Mutations in a minibinder against an MD-2-related lipid-recognition protein

The starting design was a 63-residue minibinder that lay with its fourth strand paired against a strand of its target, an MD-2-related lipid-recognition domain-containing protein from Noctuoidea. All structures and outcomes here were computed, not measured in an assay.

Target: MSYGTVVMKNLILLFSYLFLVNADVYYAPKITDSMLSCDGFDNDYLNCDNLLLGSLKGEEGDEAAKLSGSLEVLQEILPEHECKIEVFKMADIKDEFMYECMFNLCDSLQNTDSPWWPVIEKLNITECPVPVKVFEVQGLTISLDAFSDFMCHDFCGEYRIQISFMDVTEALSCHVLEICIVECETED

Starting design: MKIKRFTVTYEGITYNVLAETDPSEPEPNIIVKTRPVGEKDYAKLPLRFFPDEFADKIREALN

The two are predicted to dock like this:
């Protein structure tokens, strides 16, 4: 897999082993709201209303901002459908384009080396076409570990991550995840 | 706006690269799409977010 594009892909949808403690500053992503439908979009394929922030059993909501609950598939996700991820840094006048990628979920199910595999595993999606059913989600998080050498103060701020399943150029679903990247001081 | 297409090899992987240059935009803000040869997946991001060696190879190909 490519390091350049994999590094940015890992930033967007990865979770989970980023608990490295360093003596310096570090940059932490924090999910700041539950998953929402894109403005004005009628989601006929996916219902994310029950993907909620901070609902993990036994965890207090602030240290490990995670999405938990359920993802409802309302219509089958087919092998030809692509997933588009778009990242914008939010600003007062116009959001700044930061990153875009496109990948195939069904292809990723057969490739445990895929940068998307840790996310797919958390969703318990194992077959394609993805069937109409409710999938339980167990503490979905975002990791910056692969990007730690590139992170600097300029990345701090609020971000909007737009997630769409696509039939060629037509969006079948559209959801937004909001995160904040903050600078943290490491304690010795 | 101009579109330039070329290939770049970085860390043993050859990428199809598409750069969208705009005379009104500074070079670090040039939007670059990369896709490994033979793969369908891609990423698209400003040149300033690439690792230094990768960005340098892209700059060489743009000039």
């Amino acid at each position: 897999m490519s390091y350049g594009t994999v590094v940015m892909k890992n930033l967007i949808l990865l979770f989970s082993y980023l608990f490295l403690v360093n003596a310096d500053v570090y940059y932490a992503p924090k999910i700041t709201d539950s998953m929402l439908s894109c403005d004005g979009f009628d989601n006929d394929y996916l219902n994310c209303d029950n993907l909620l922030l901070g609902s993990l059993k036994g965890e207090e909501g602030d240290e490990a901002a995670k999405l938990s609950g359920s993802l409802e598939v309302l219509q089958e996700i087919l092998p030809e459908h692509e997933c588009k991820i778009e990242v914008f840094k939010m600003a007062d006048i116009k959001d700044e384009f930061m990153y875009e990628c496109m990948f195939n979920l069904c292809d990723s199910l057969q490739n445990t080396d895929s940068p998307w595999w840790p996310v797919i595993e958390k969703l318990n999606i194992t077959e394609c076409p993805v069937p109409v059913k409710v999938f339980e989600v167990q503490g979905l998080t975002i990791s910056l570990d692969a990007f730690s050498d590139f992170m600097c103060h300029d990345f701090c701020g609020e971000y909007r991550i737009q997630i769409s399943f696509m039939d060629v150029t037509e969006a079948l679903s559209c959801h937004v995840l909001e995160i904040c990247i903050v600078e943290c001081e490491t304690e010795d | 706006m101009k579109i330039k297409r070329f290939t770049v090899t970085y860390e043993g992987i050859t990428y199809n690269v598409l750069a969208e240059t705009d005379p009104s935009e500074p070079e670090p803000n040039i939007i670059v799409k990369t896709r490994p040869v033979g793969e369908k997946d891609y990423a698209k991001l400003p040149l300033r977010f690439f690792p230094d060696e990768f960005a340098d190879k892209i700059r060489e190909a743009l000039n």

Binder Y42 and K44 made backbone hydrogen bonds to target M102 and E100, respectively. Around this pairing, binder A43 and L45 rested on target Y99, binder I31 on target F97, binder D41 on target F103, and binder F49 on target M98. Binder R48 formed a salt bridge with target E96. All mutations were made in the binder, each on the running best, initially this design.

Carrying A43I, the binder was predicted to bind less well than the running best. Isoleucine lay against target Y99 as alanine had, so the contacts did not explain the loss, although the pose shifted.

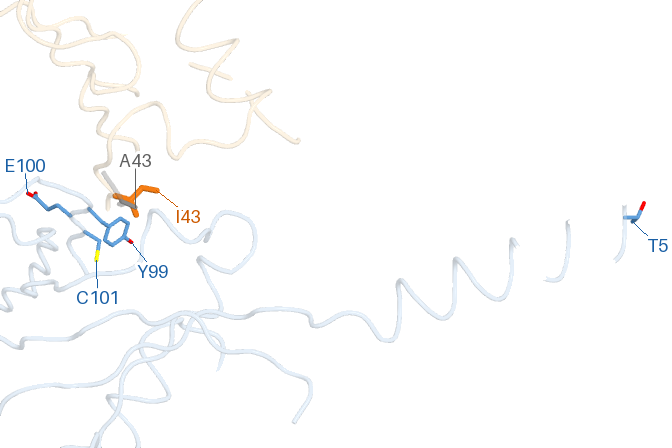
A43I beside target Y99, E100 and C101, with the old side chain gray, the new one orange and target residues blue. These views use one predicted model apiece and draw its polar contacts as dashes; some don't hold up in repeat predictions, and the text doesn't count them.

With Y10W/Y42N/R48H, the modelled interaction was far weaker than that of the running best, and the binder could not be placed reliably. The mutant gave up the ring lying across target E100, C101 and M102 and the arginine paired with target E96, whereas binder Y10 had made no steady contact.

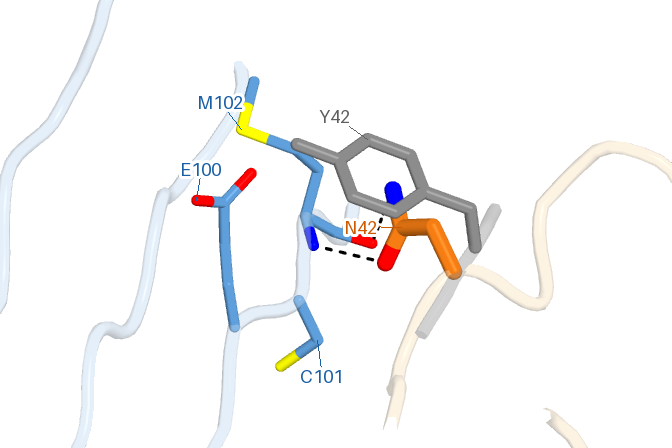
Y42N with target E100, C101 and M102.

For K40S/D41Y/A43I, predicted affinity improved greatly, and this mutant became the running best. In a shifted pose, binder S40 hydrogen-bonded to target D107, which lysine had only grazed. Binder Y41 kept the contact with target F103 and added W116, an aromatic pair that plausibly suited a ring better than a carboxylate. Binder I43 stayed on target Y99. Because A43I alone had hurt, the gain probably required one or both loop mutations.

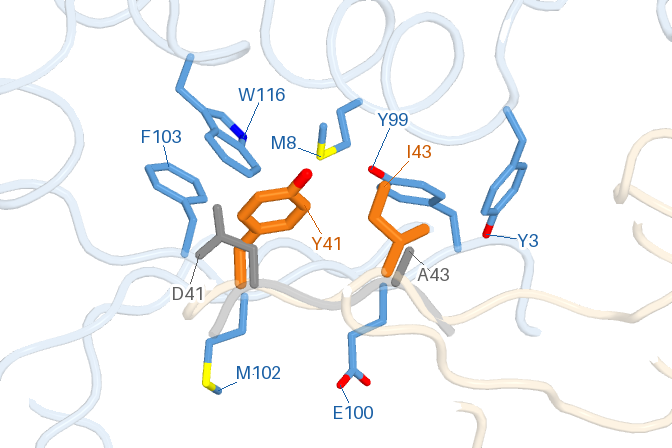
D41Y and A43I with target Y99, F103 and W116.

The P46Y mutant was predicted to bind the target far worse. Tyrosine, like proline, met target F97 from the fourth strand, leaving the drop unexplained by contacts. Proline's compact shape or backbone restraint may have mattered.

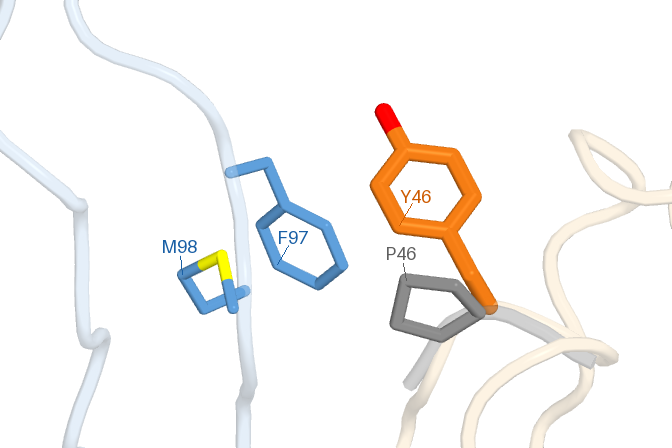
P46Y beside target F97 and M98.

Against the running best, Y41L bound far more weakly in the prediction, with no dependable pose. Leucine is hydrophobic but lacks tyrosine's flat ring and hydroxyl, suggesting that hydrophobicity alone was insufficient beside target F103 and W116.

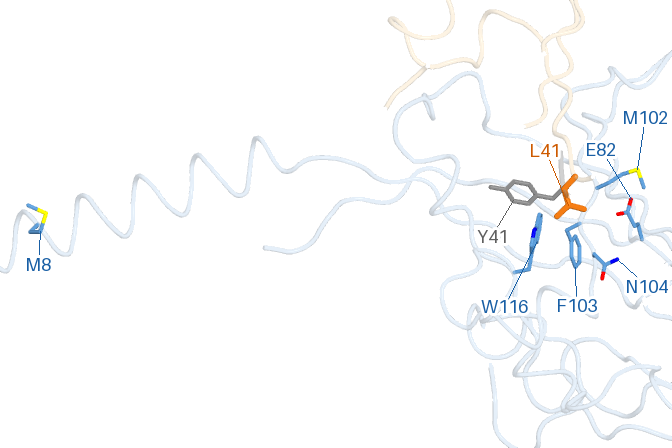
Y41L near target M102, F103 and W116.

Carrying Y10L/Y42H/F49I, the binder was severely impaired in computed binding, and its placement became uncertain. Binder Y42 had covered the paired target strand, and binder F49 had reached target M98 and F155. Replacing either ring could have been costly, as could altering the first strand at position 10.

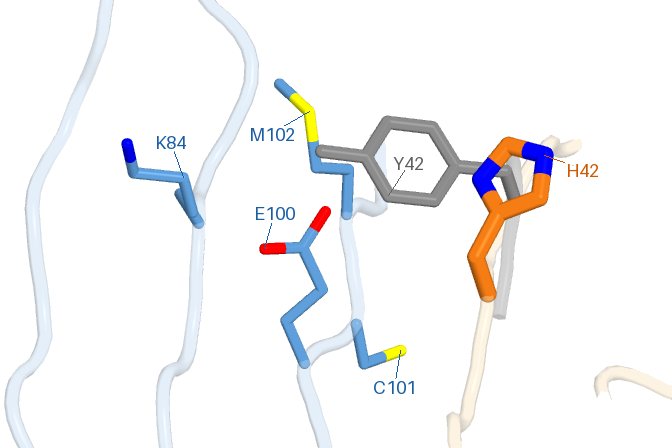
Y42H with target K84, E100, C101 and M102.

With Y42E alone, the predicted interaction was far weaker than that of the running best, and no clear pose emerged. Glutamate removed the aromatic surface that had covered target C101 and M102. Its charge may also have repelled target E100, the tyrosine's hydrogen-bond partner.

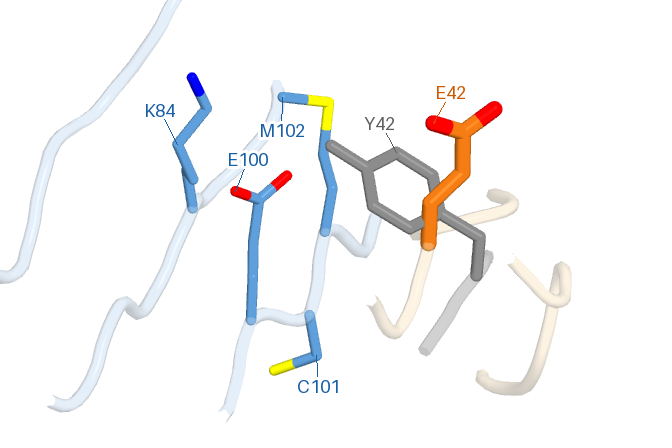
Y42E laid onto the earlier design's pose, near target E100, C101 and M102.

For Y15M/I31A/I43N, predicted affinity held about steady, and the mutations were not kept. Binder N43 stayed against target Y99 and added a hydrogen bond to it, while binder A31 only brushed target F97 and binder M15 lost a marginal contact with target Y3. The effects may have been small or may have cancelled.

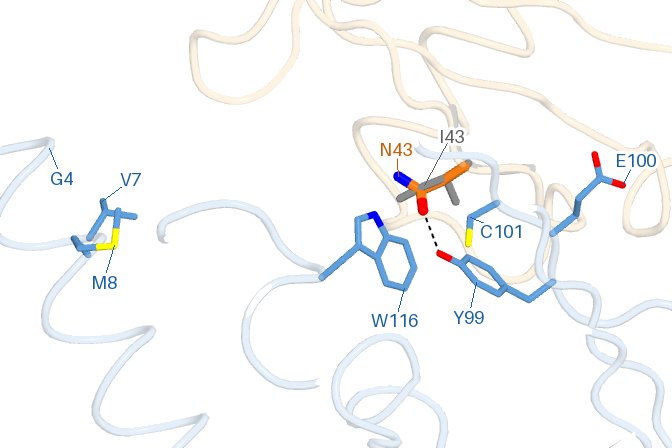
I43N among target V7, M8, Y99 and W116.

The L45K mutant was predicted to bind better and became the running best. Leucine had only skimmed target Y3, F97, M98 and Y99 in the preceding best, whereas lysine settled against Y99. Its long, positively charged side chain may have suited that aromatic ring. Elsewhere, binder F49 gained target F147 and F150, and binder Y42 lost target C101.

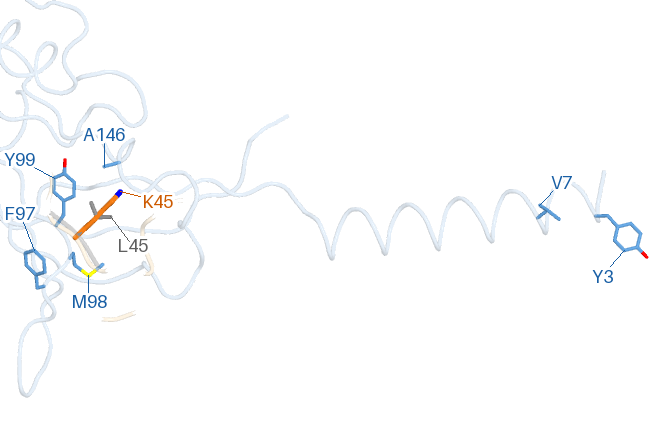
L45K with target Y3, F97, M98 and Y99.

Compared with the running best, K45F bound far more weakly in the model. Phenylalanine still met target Y99, and binder Y42 regained target C101, but binder F49 lost target F147 and F150. Lysine's advantage may therefore have lain partly in how the neighboring loop was seated.

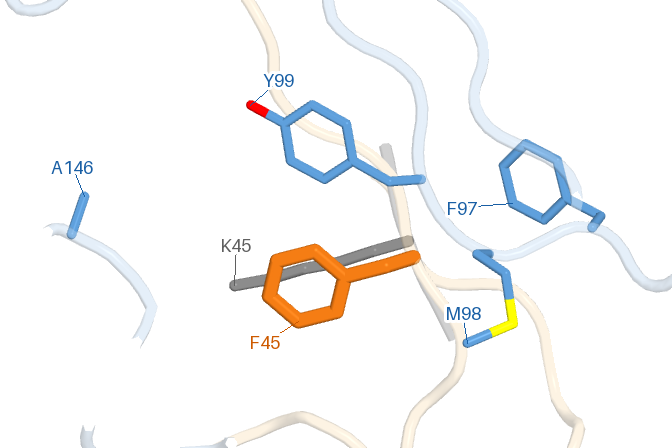
K45F beside target F97, M98, Y99 and A146.

Carrying Y42F/P46S/R48F, the binder was greatly impaired in predicted binding. Binder F42 retained its packing and backbone pairing but, lacking a hydroxyl, lost the hydrogen bond to target E100. Binder S46 left target F97 and scarcely reached M98. Binder F48 traded the salt bridge for contact with target F155, and binder F49 lost target F147. No single loss could be assigned the blame.

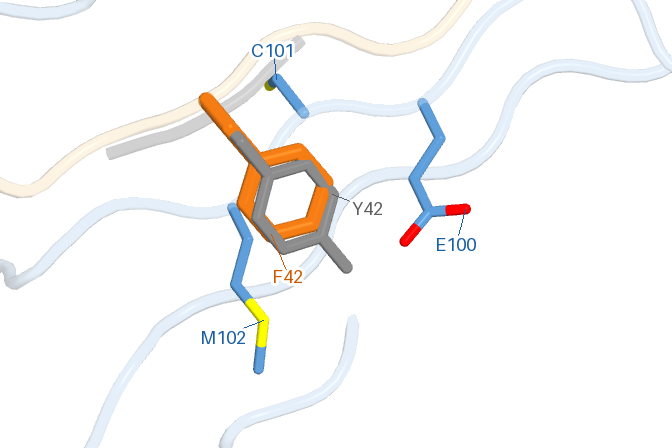
Y42F against target E100, C101 and M102.

With Y41K/R48Y/F50L, the computed interaction was far weaker than that of the running best, and the pose was unreliable. The ring on target F103 and W116 and the charge facing target E96 were removed together, while binder F50, which had lightly touched target F150, was also replaced.

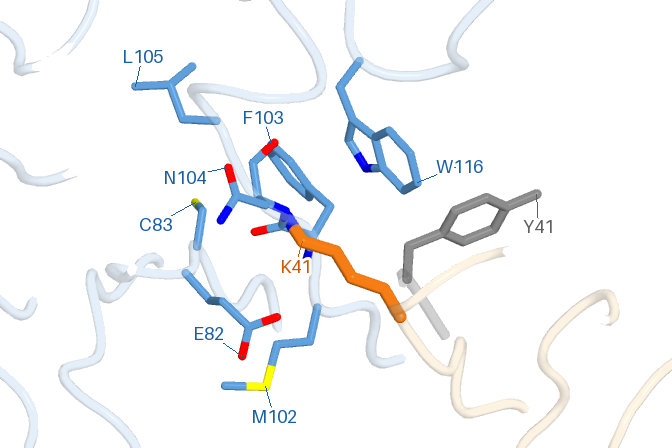
Y41K laid onto the earlier design's pose, near target E82, F103 and W116.

For F50H, predicted affinity declined sharply, and the binder had no well-defined placement. The phenylalanine's faint contact with target F150 did not explain so large an effect. It may have supported the binder's own loop in a way the more polar histidine could not.

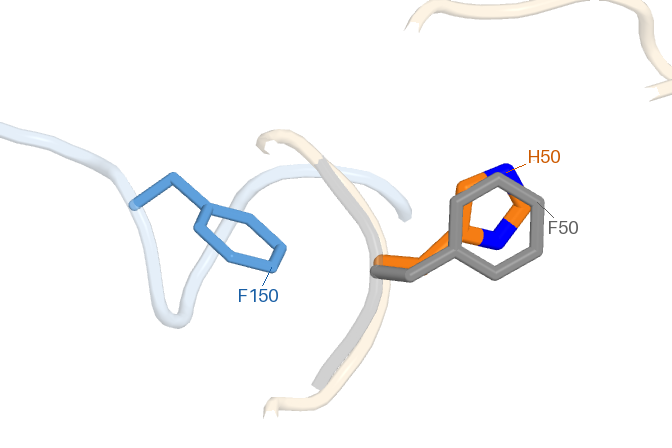
F50H laid onto the earlier design's pose, beside target F150.

The K44G/R48M/F50P mutant was expected to bind far worse and yielded no trustworthy pose. Glycine removed a side chain lying on target E100 and may have loosened the paired strand. Methionine could not form the salt bridge to target E96, and proline may have distorted the loop near target F150.

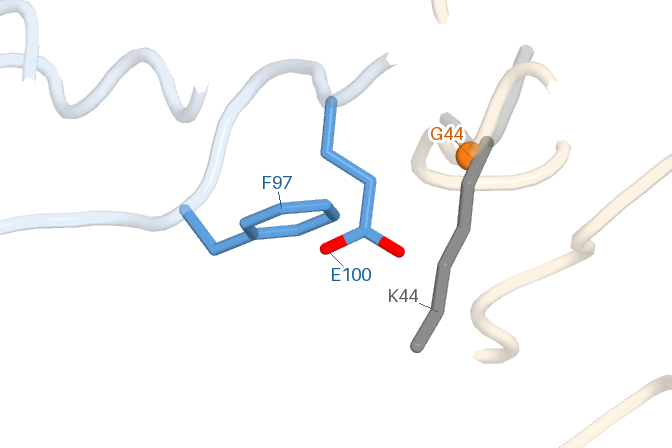
K44G with target F97 and E100.

Relative to the running best, S40K/I43A/K44M bound far more weakly in the prediction, with its position unresolved. It removed the serine bonded to target D107, shortened the side chain on target Y99 and neutralized the lysine beside target E100, any of which could have contributed.

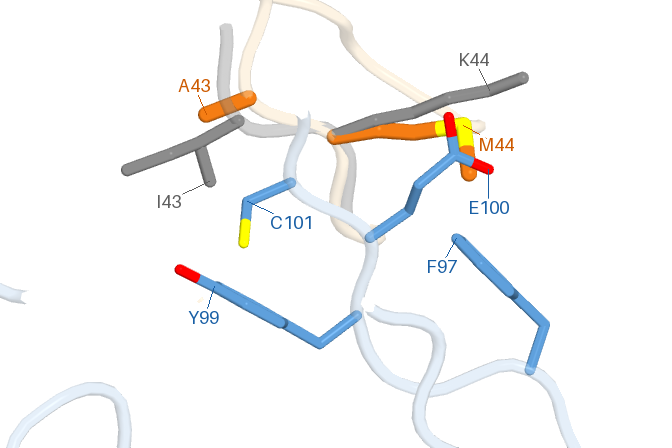
K44M and I43A laid onto the earlier design's pose, near target F97, Y99 and E100.

Carrying I31M, the binder was impaired in modelled binding. Methionine still reached target F97 from the third strand, but binder P46 lost its contact with target M98. The branched, less flexible isoleucine may have braced this region better.

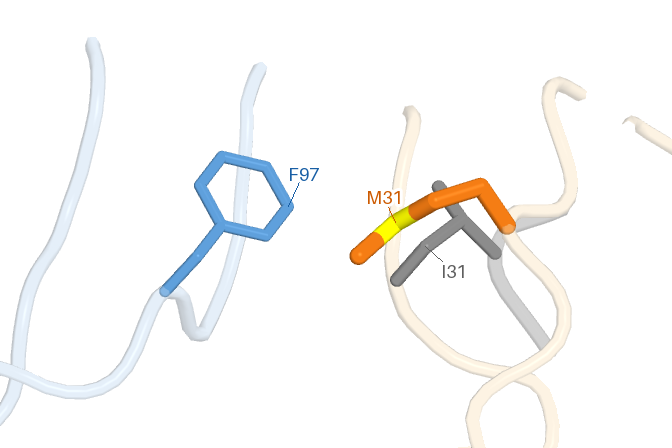
I31M against target F97.

With N16D/I43A/K45L, the predicted interaction was far weaker than that of the running best. Binder position 16 made no steady contact before or after, and positions 43 and 45 still met target Y99. However, binder P46 lost target M98, and binder F49 lost target F147 and F150. The latter change echoed K45F, consistent with an indirect role for the lysine.

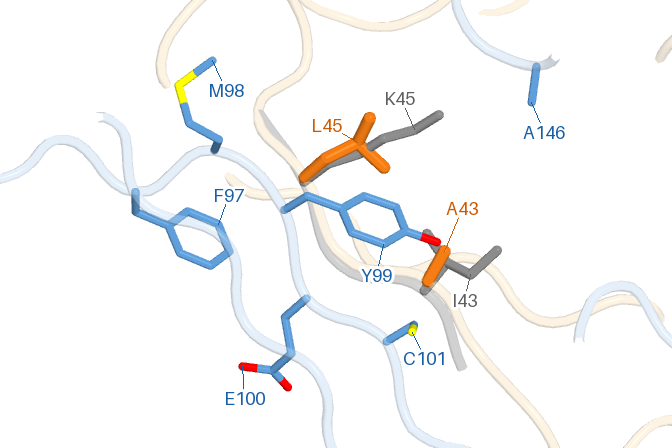
K45L and I43A with target F97, M98, Y99 and E100.

For Y42D/P46Y/F49V, computed affinity fell steeply, and no convincing pose remained. Aspartate put a negative charge where tyrosine had bonded to target E100, and P46Y had already been unfavorable alone. Valine was probably too short to span target M98, F147, F150 and F155.

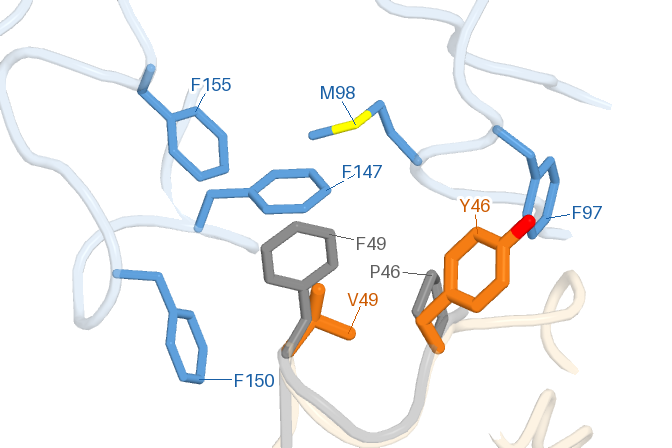
F49V and P46Y laid onto the earlier design's pose, near target F97, M98, F147, F150 and F155.

The best design overall carried K40S/D41Y/A43I/L45K. It had a confidently modelled interface and was predicted to bind far better than the starting design.

Final design: MKIKRFTVTYEGITYNVLAETDPSEPEPNIIVKTRPVGESYYIKKPLRFFPDEFADKIREALN

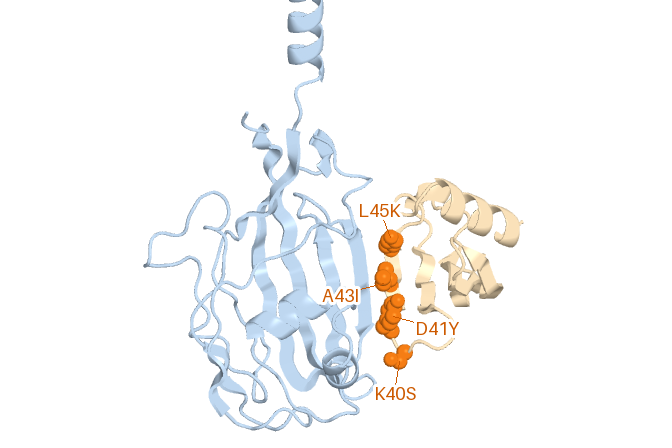
The final complex, with the target pale blue, the binder pale orange and side chains differing from the start as orange spheres.

The predictions favored a binder strand paired with target E100 and M102 through positions 44 and 42, with tyrosine at 42 supplying both a ring and a hydrogen bond. On one side, they favored tyrosine at binder position 41 against target F103 and W116, accompanied by a small hydrogen-bonding residue at 40 facing target D107. On the other, they favored binder K45 on target Y99, compact P46 on target F97 and M98, and branched I31 on target F97. Binder F49 in the target's phenylalanine cluster and binder R48 opposite target E96 completed the interface, although these, like binder S40 and K44, were never varied alone.

The predictions disfavored an acid at binder position 42, leucine at 41, leucine or phenylalanine at 45, tyrosine at 46 and methionine at 31. They also favored keeping binder F50, despite how little of the target it touched.